The target was a response regulator from maize (Zea mays), or possibly one domain of it.

Target sequence: MAAAAPAPASVAPSSAPKATGDSRKTVVSVDASELEKHVLAVDDSSVDRAVIARILRGSRYRVTAVESATRALELLALGLLPDVSMIITDYWMPGMTGYELLKCVKESAALRGIPVVIMSSENVPTRITRCLEEGAEGFLLKPVRPADVSRLCSRIR

Starting binder, a 73-residue miniprotein: MSNLSPATPEQRKELEKKVKELEKLLKKAGVKNIKDIEIKGYILAWFIKTGKVPGKEELEELRKKIEEKIKAN

The two are predicted to dock like this:
Amino acid sequence: MAAAAPAPASVAPSSAPKATGDSRKTVVSVDASELEKHVLAVDDSSVDRAVIARILRGSRYRVTAVESATRALELLALGLLPDVSMIITDYWMPGMTGYELLKCVKESAALRGIPVVIMSSENVPTRITRCLEEGAEGFLLKPVRPADVSRLCSRIR
Amino acid sequence: MSNLSPATPEQRKELEKKVKELEKLLKKAGVKNIKDIEIKGYILAWFIKTGKVPGKEELEELRKKIEEKIKAN
Repeated sequence: MAAAAPAPASVAPSSAPKATGDSRKTVVSVDASELEKHVLAVDDSSVDRAVIARILRGSRYRVTAVESATRALELLALGLLPDVSMIITDYWMPGMTGYELLKCVKESAALRGIPVVIMSSENVPTRITRCLEEGAEGFLLKPVRPADVSRLCSRIR
Repeated sequence: MSNLSPATPEQRKELEKKVKELEKLLKKAGVKNIKDIEIKGYILAWFIKTGKVPGKEELEELRKKIEEKIKAN
């Protein structure tokens, strides 16, 4: 059987990642990294933490994932995360809760502009209302899905 | 955006010292079921809010808030 092989269509090469070694104007823009938003993800469950980090990285966020609100505050206090565009945190965690983390961020003049999203496995309307009243940008029910993250992206510029 | 200056190495040492001081105050008040990581969280939250290491009066304020939170639940 000798079906003529279809002529290979010349697939235009997909654009390779563009190396920008061209210092045409010596304007040092953080152009590639400037568009990549940085998310601080906080969840004491190692499984849930890995899931949310994977979903966020799949949406081209840079992610720092920590296991507690205290670790999140430590990183912020040490200046290791100077350009966090969003904090996403589980609600219930041992020690400091995500609700307490939300309040801390919103009470800080320096940090209150950072959107904070709460995640929870429980759909409790009064809890949702309290988080929003304290300034939460949103409240997501677990399991968090890529579509949820896509909707967050459209609201975080 | 970043009006908060990062903690200097000297402030980090002071913050660690304040964690231990707050732990002692809580023990004196009869609070025994609080982990060091949670105490550190309150001290760091204070620093994040104010840009300053908490002084003696602020540690007593934190002790009262923590004691009230634990007794409320």

The site lay across target helices and their adjoining loops. It offered a largely nonpolar patch, including L73, L76, A77, L78, C104 and L111, with the hydroxyl of T70 and the acidic E74, E100 and E107 nearby. All structures and outcomes described here were predicted by computer, and none was tested in an experiment.

The starting binder laid its second helix against this patch through L44, F47 and I48. Its K40 and K69 formed salt bridges with target E74 and E100, respectively, and its N-terminal loop ran past target A77, G79 and A110. Each round mutated the best design so far and was judged against it.

The first round made E38D, and the design ranked higher. In the loop before the binder's second helix, E38 had rested against target G95. Aspartate, with the same charge but one methylene fewer, kept that contact and hydrogen bonded to target T70, while binder I37 gave up its own contacts with T70. The shorter side chain probably placed its carboxylate better for that hydroxyl. D38 was carried forward.

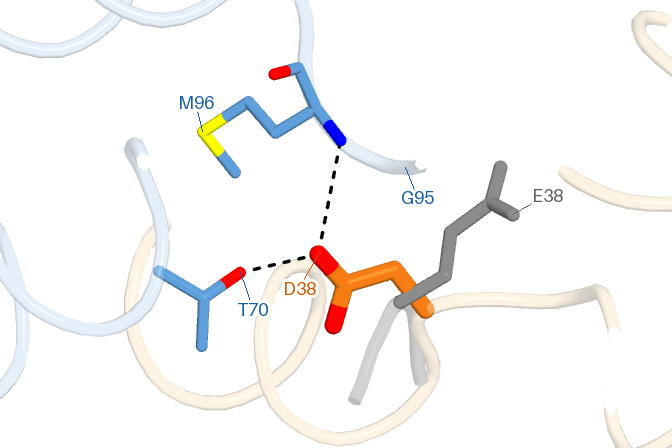
E38D is shown with the old side chain in gray, the new one in orange, and target T70, G95 and M96 in blue. In every panel, a dashed line is a polar contact in that particular model; some don't hold up in repeat predictions, and the text doesn't count them.

In round two, N3K/R12Q was predicted to improve binding. Binder position 3, in the N-terminal loop, only grazed target A110 before and after, and position 12, in the first helix, lay against target L78 as either arginine or glutamine. These contacts did not explain the gain, and neither mutation could be credited alone. Both joined D38 in the best design so far.

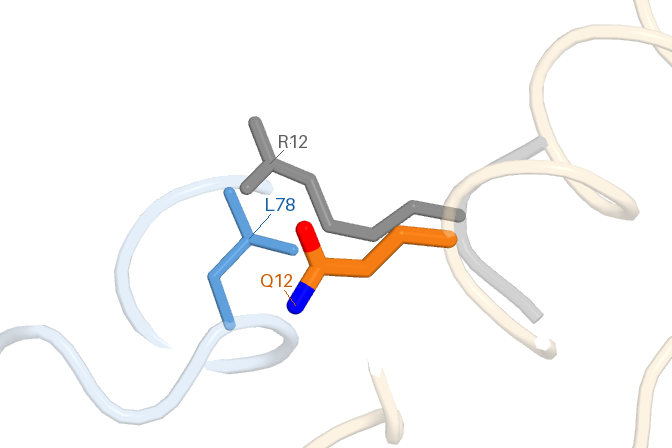
R12Q is shown beside target L78.

Round three, Q12R/L44F, ranked far lower. The restored arginine still met target L78. In the binder's second helix, L44 had packed against target L73 and E74, and phenylalanine extended that reach to A77. A rigid ring may have fitted this spot less comfortably than leucine, though this round could not divide the loss between the mutations. Neither was kept.

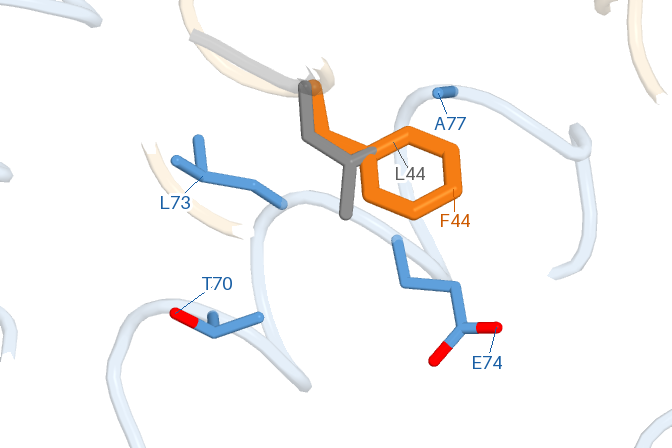
L44F is shown with target T70, L73, E74 and A77.

E58D, in round four, left the ranking about the same. This position in the binder's third helix made no lasting contact with the target as either acid, so shortening it presumably had little to disturb. E58 stayed.

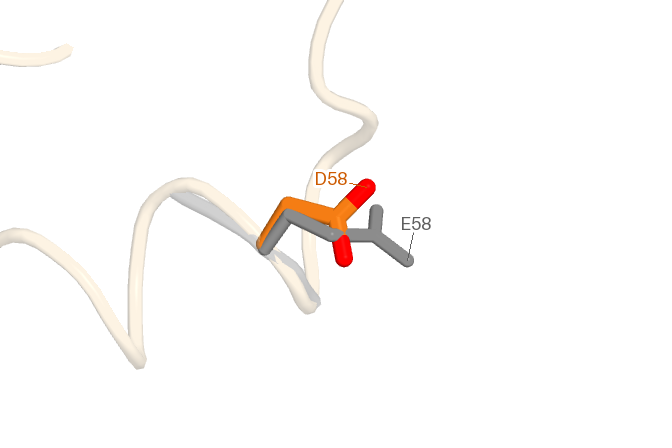
E58D is shown, with no target residue near enough to draw.

Round five tried P6G/K40M, which was computed to be strongly unfavorable and was discarded. Binder P6 had sat against target G79, whereas glycine only skimmed A77, L78 and G79. Binder K40 had leaned on target T70 and paired with E74, and the uncharged methionine did neither. A hydrogen bond that D38 made to the backbone of target M96 in the best design so far also disappeared. A floppier loop and a missing salt bridge were both plausible costs.

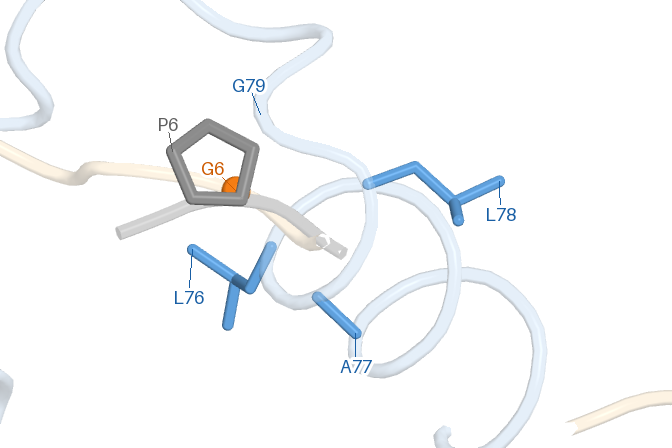
P6G is shown near target L76, A77, L78 and G79.

K40S/F47I followed in round six and was predicted to diminish binding greatly. Serine, short and neutral, lost the salt bridge to target E74 and scarcely reached T70. Isoleucine only brushed target A77, where the F47 ring had packed. The binder also shifted on the target, and its L4, P6 and A7 lost their holds on A110, G79 and A77. Trimming these two helix side chains thus seemed to unseat the N-terminal loop too. The pair was dropped.

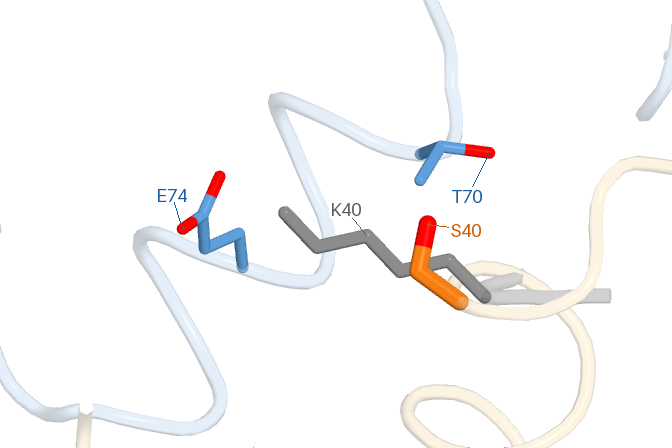
K40S is shown with target T70 and E74.

In round seven, E57K made little difference to predicted binding and was not adopted. Reversing a charge is chemically drastic, but neither side chain at this position in the binder's third helix engaged the target consistently.

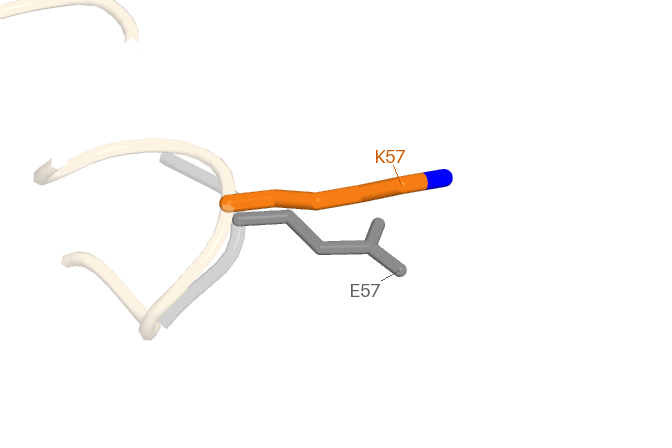
E57K is shown, with no target residue in drawing range.

Round eight made L44F alone, and it ranked lower. The ring again added target A77 to the contacts with L73 and E74, and binder D38 gained packing against T70. Touching more of the target evidently did not mean fitting it better, and L44 stayed. The loss was smaller than in round three, suggesting that the return to R12 had added to the damage there.

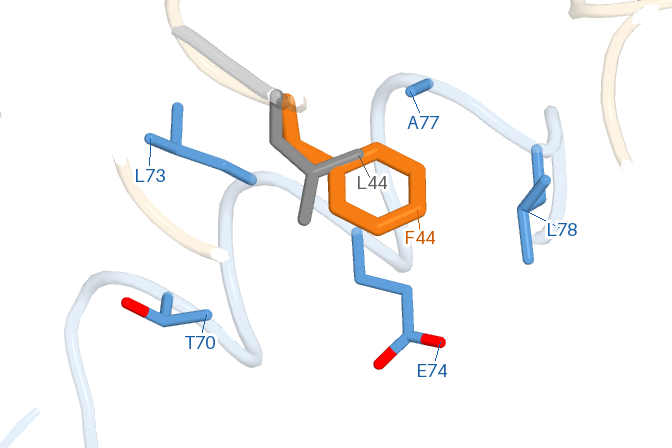
L44F is shown among target T70, L73, E74, A77 and L78.

A7I, the mutation in round nine, was predicted to impair binding. The backbone of this binder loop residue hydrogen bonded to the backbone of target A77 both before and after. Isoleucine added packing against A77 and L78, but binder L4 came away from target A110 and binder Q12 from L78. The branched side chain may have gained its contacts by displacing its neighbors, and alanine was retained.

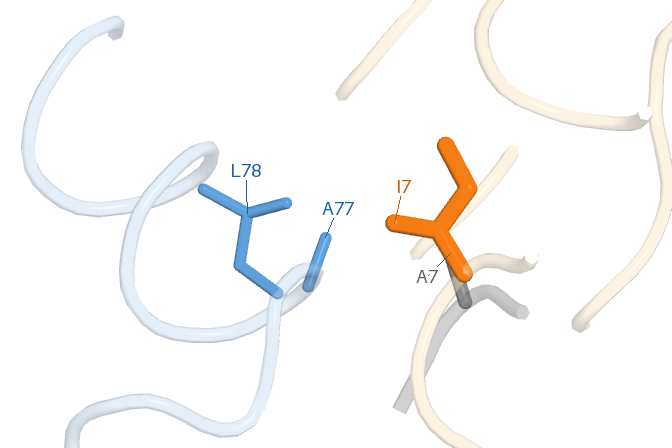
A7I is shown next to target A77 and L78.

Round ten combined M1H/K49V and was computed to be roughly neutral. At the binder's N-terminus, histidine lost the backbone hydrogen bond from M1 to target D83. In the second helix, valine preserved the packing of K49 against target C104 and E107 but could not form its salt bridge with E107. Neither polar link appeared essential, perhaps because water competes well for exposed partners. The best design so far was unchanged.

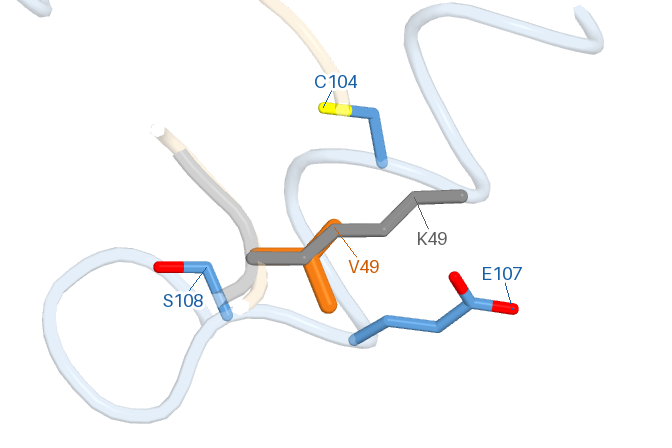
K49V is shown with target C104, E107 and S108.

With L4K/D38L in round eleven, the design ranked lower and was set aside. Lysine lost the nonpolar contact between binder L4 and target A110. Leucine at 38 still lay against target G95, but without side-chain oxygens it could not hydrogen bond to T70 or the M96 backbone. Binder I37 recovered its contacts with T70, and binder Y42 gained a hydrogen bond to target E100, but these apparently did not cover the combined losses.

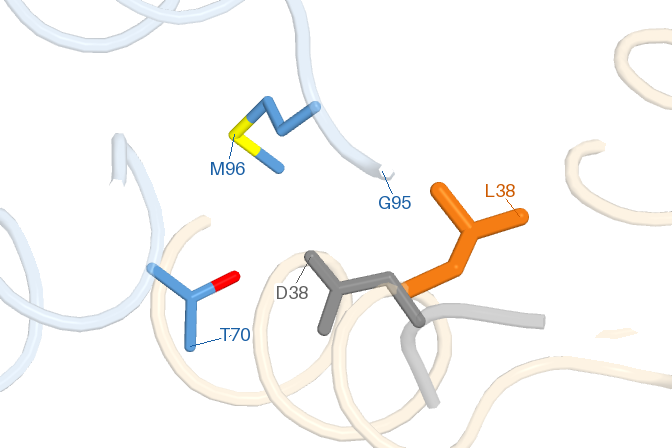
D38L is shown with target T70, G95 and M96.

Round twelve introduced A45V/K49E, which was predicted to impair binding severely. In the binder's second helix, A45 had made only glancing contact with target L73, M96 and C104, and valine pressed against C104. Glutamate at 49 lost the lysine's packing and put a negative charge beside target E107. Since losing that salt bridge had been tolerated in round ten, repulsion was a likely cost, although crowding by V45 could also have contributed. Both were rejected.

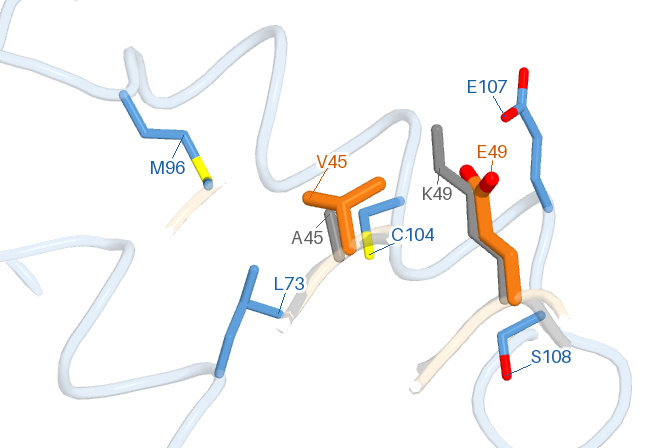
K49E and A45V are shown with target L73, M96, C104, E107 and S108.

K3H/A7V ranked much lower in round thirteen and was not kept. Histidine only grazed target D83 and A110. Valine, like isoleucine earlier, kept the backbone bond to target A77 and added packing against A77 and L78. Again contacts vanished elsewhere, this time between binder D38 and target M96 and between binder I48 and target L76. That fitted the idea that bulk at position 7 disturbed the binder's seating, without clearing K3H.

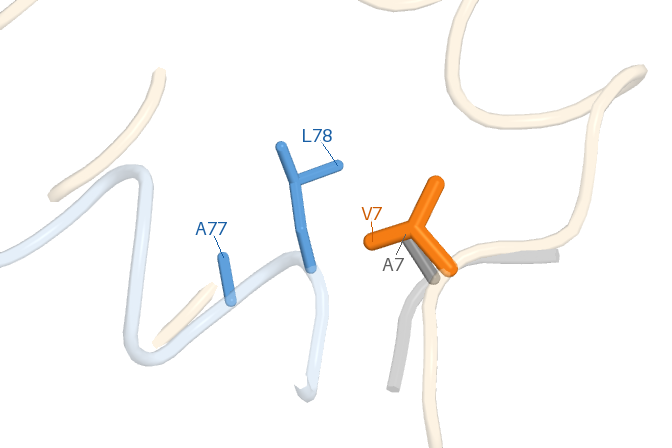
A7V is shown beside target A77 and L78.

In round fourteen, G41D was computed to be highly unfavorable. This glycine in the binder's second helix had faced target T70, L73 and M96 with very little contact. Aspartate packed against T70 and M96 and hydrogen bonded to T70, but binder D38 lost its bond to the M96 backbone and binder K40 its packing against T70. A carboxylate in a partly nonpolar space, close to the already negative D38, probably cost more than the new bond repaid. Glycine remained.

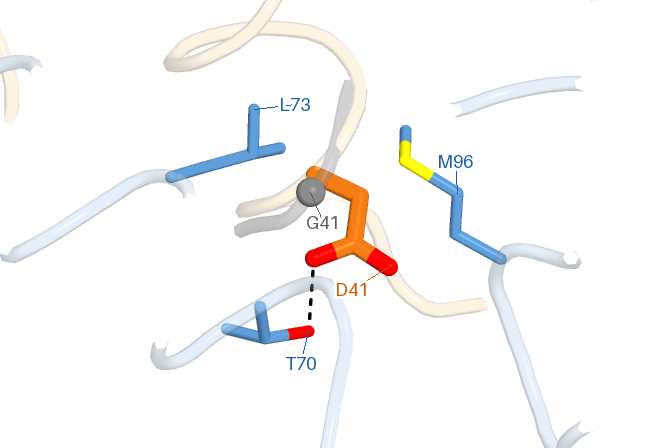
G41D is shown facing target T70, L73 and M96.

Round fifteen, M1Y/I48H, was predicted to diminish binding. Tyrosine traded the backbone bond to target D83 for contact with I114. Binder I48 had nestled among target L73, L76, A77, C104 and L111, with its backbone bonded to S108. Histidine kept most of this and hydrogen bonded to the L73 backbone, but both it and binder K49 lost touch with C104. A flat, polar ring may have suited this greasy pocket poorly, though its effect was not isolated. Neither mutation was retained.

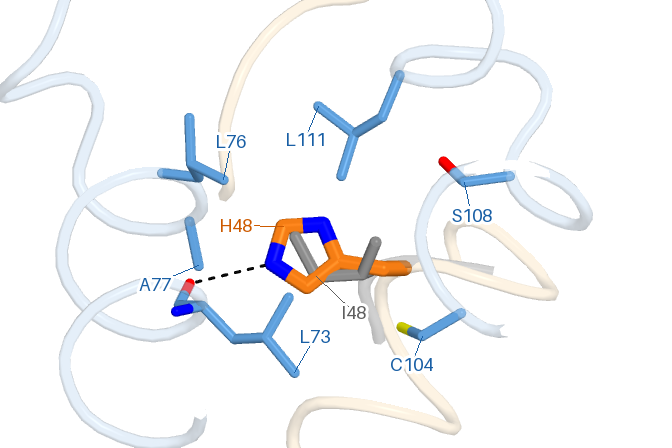
I48H is shown among target L73, L76, A77, C104, S108 and L111.

For round sixteen the mutations were K3R/A7P, and the design ranked far lower. Arginine, like lysine, hardly met target A110. Proline, which has no backbone NH to donate, lost the hydrogen bond to target A77 and lay against L78 instead. Binder P6 and D38 gained some packing, but D38 lost its bond to target M96 and I48 its contact with L76. The broken backbone pairing was a plausible cause, and the pair was discarded.

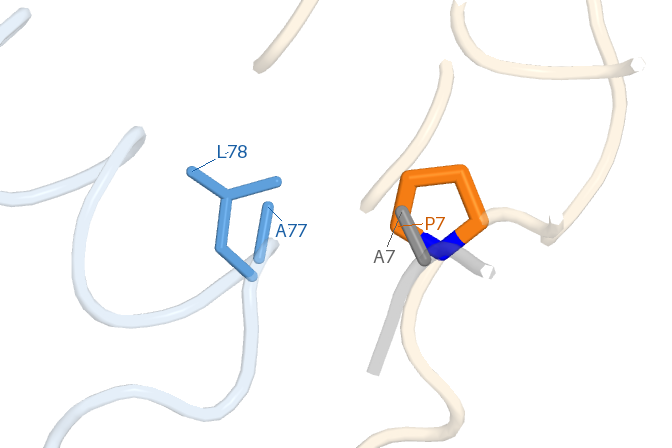
A7P is shown with target A77 and L78.

K3W/G41W, in round seventeen, was computed to be unfavorable and was dropped. W3 remained at the fringe of target A110. W41 spread across target A69, T70, L73, M96, E100, L101 and C104, and binder D38 and Y42 gained packing, yet D38 again lost its hydrogen bond to the M96 backbone. The decline was milder than with G41D, so size alone seemed not to set the penalty here, and nonpolar packing may have offset part of it.

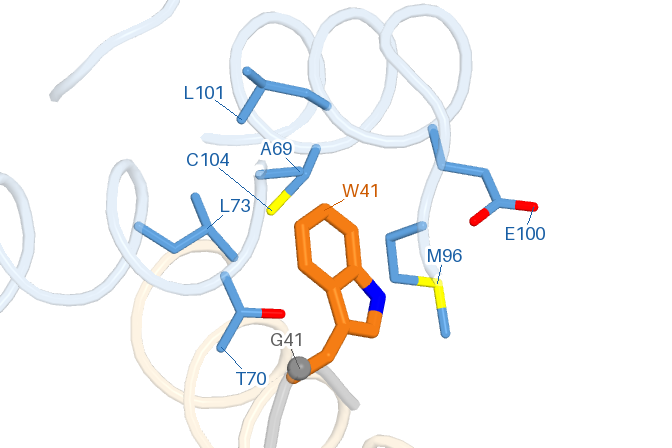
G41W is shown against target A69, T70, L73, M96, E100, L101 and C104.

Round eighteen made A45I/F47V, which was predicted to diminish binding sharply. Isoleucine packed against target M96 and C104, while valine kept only a trace of the contact between F47 and target A77. The backbone bond from binder A7 slipped from target A77 to L78, P6 left target G79, and D38 lost its bond to M96. Adding bulk at one helix position and removing it at another may have tilted the binder. Neither mutation was kept.

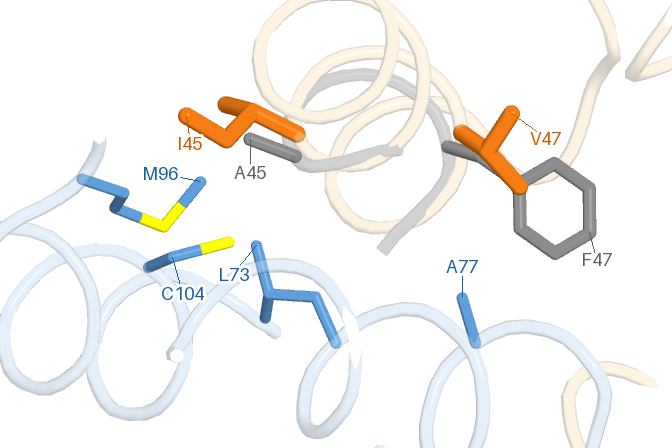
A45I and F47V are shown with target L73, A77, M96 and C104.

The best design overall was the one from round two, carrying N3K/R12Q/E38D. It ranked far higher than the start, and its interface was predicted with confidence.

Final sequence: MSKLSPATPEQQKELEKKVKELEKLLKKAGVKNIKDIDIKGYILAWFIKTGKVPGKEELEELRKKIEEKIKAN

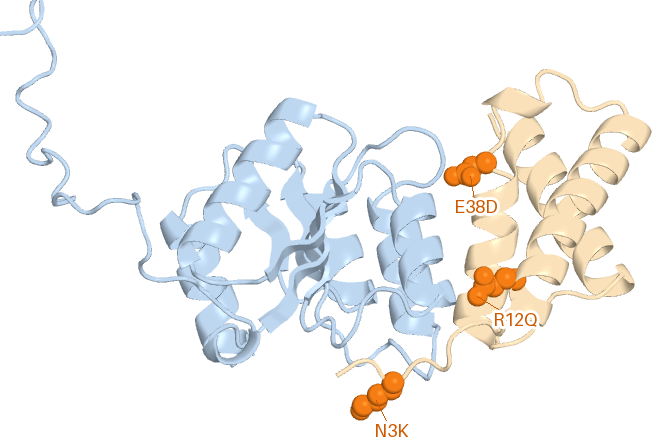
The final complex is shown with the target in pale blue, the binder in pale orange, and the side chains that differ from the start as orange spheres.

For this target, the predictions favored a binder helix with closely fitted nonpolar side chains: leucine at 44 against target L73 and E74, phenylalanine at 47 over A77, and isoleucine at 48 in the pocket around L76, C104 and L111. Glycine at 41 and alanine at 45 appeared to leave the room that helix needed. Around this core, they favored a short acid at binder 38 for target T70 and the M96 backbone, and lysine at 40 for E74. Binder K69 paired with target E100 but was never varied, and position 49 tolerated valine in place of lysine. Toward the N-terminus, the preferred binder kept L4, P6 and a small A7 with its backbone bonded to target A77, along with K3 and Q12.

The predictions argued against a ring at binder 44, an acid at 41 and extra bulk at 7, each tested alone. Paired mutations also cautioned against shrinking 47, enlarging 45, making 48 polar, removing the charge at 40 or placing an acid beside target E107. Larger side chains often gained contacts in designs that ranked lower, so the predictions favored preserving the existing fit and hydrogen bonds over simply covering more of the target.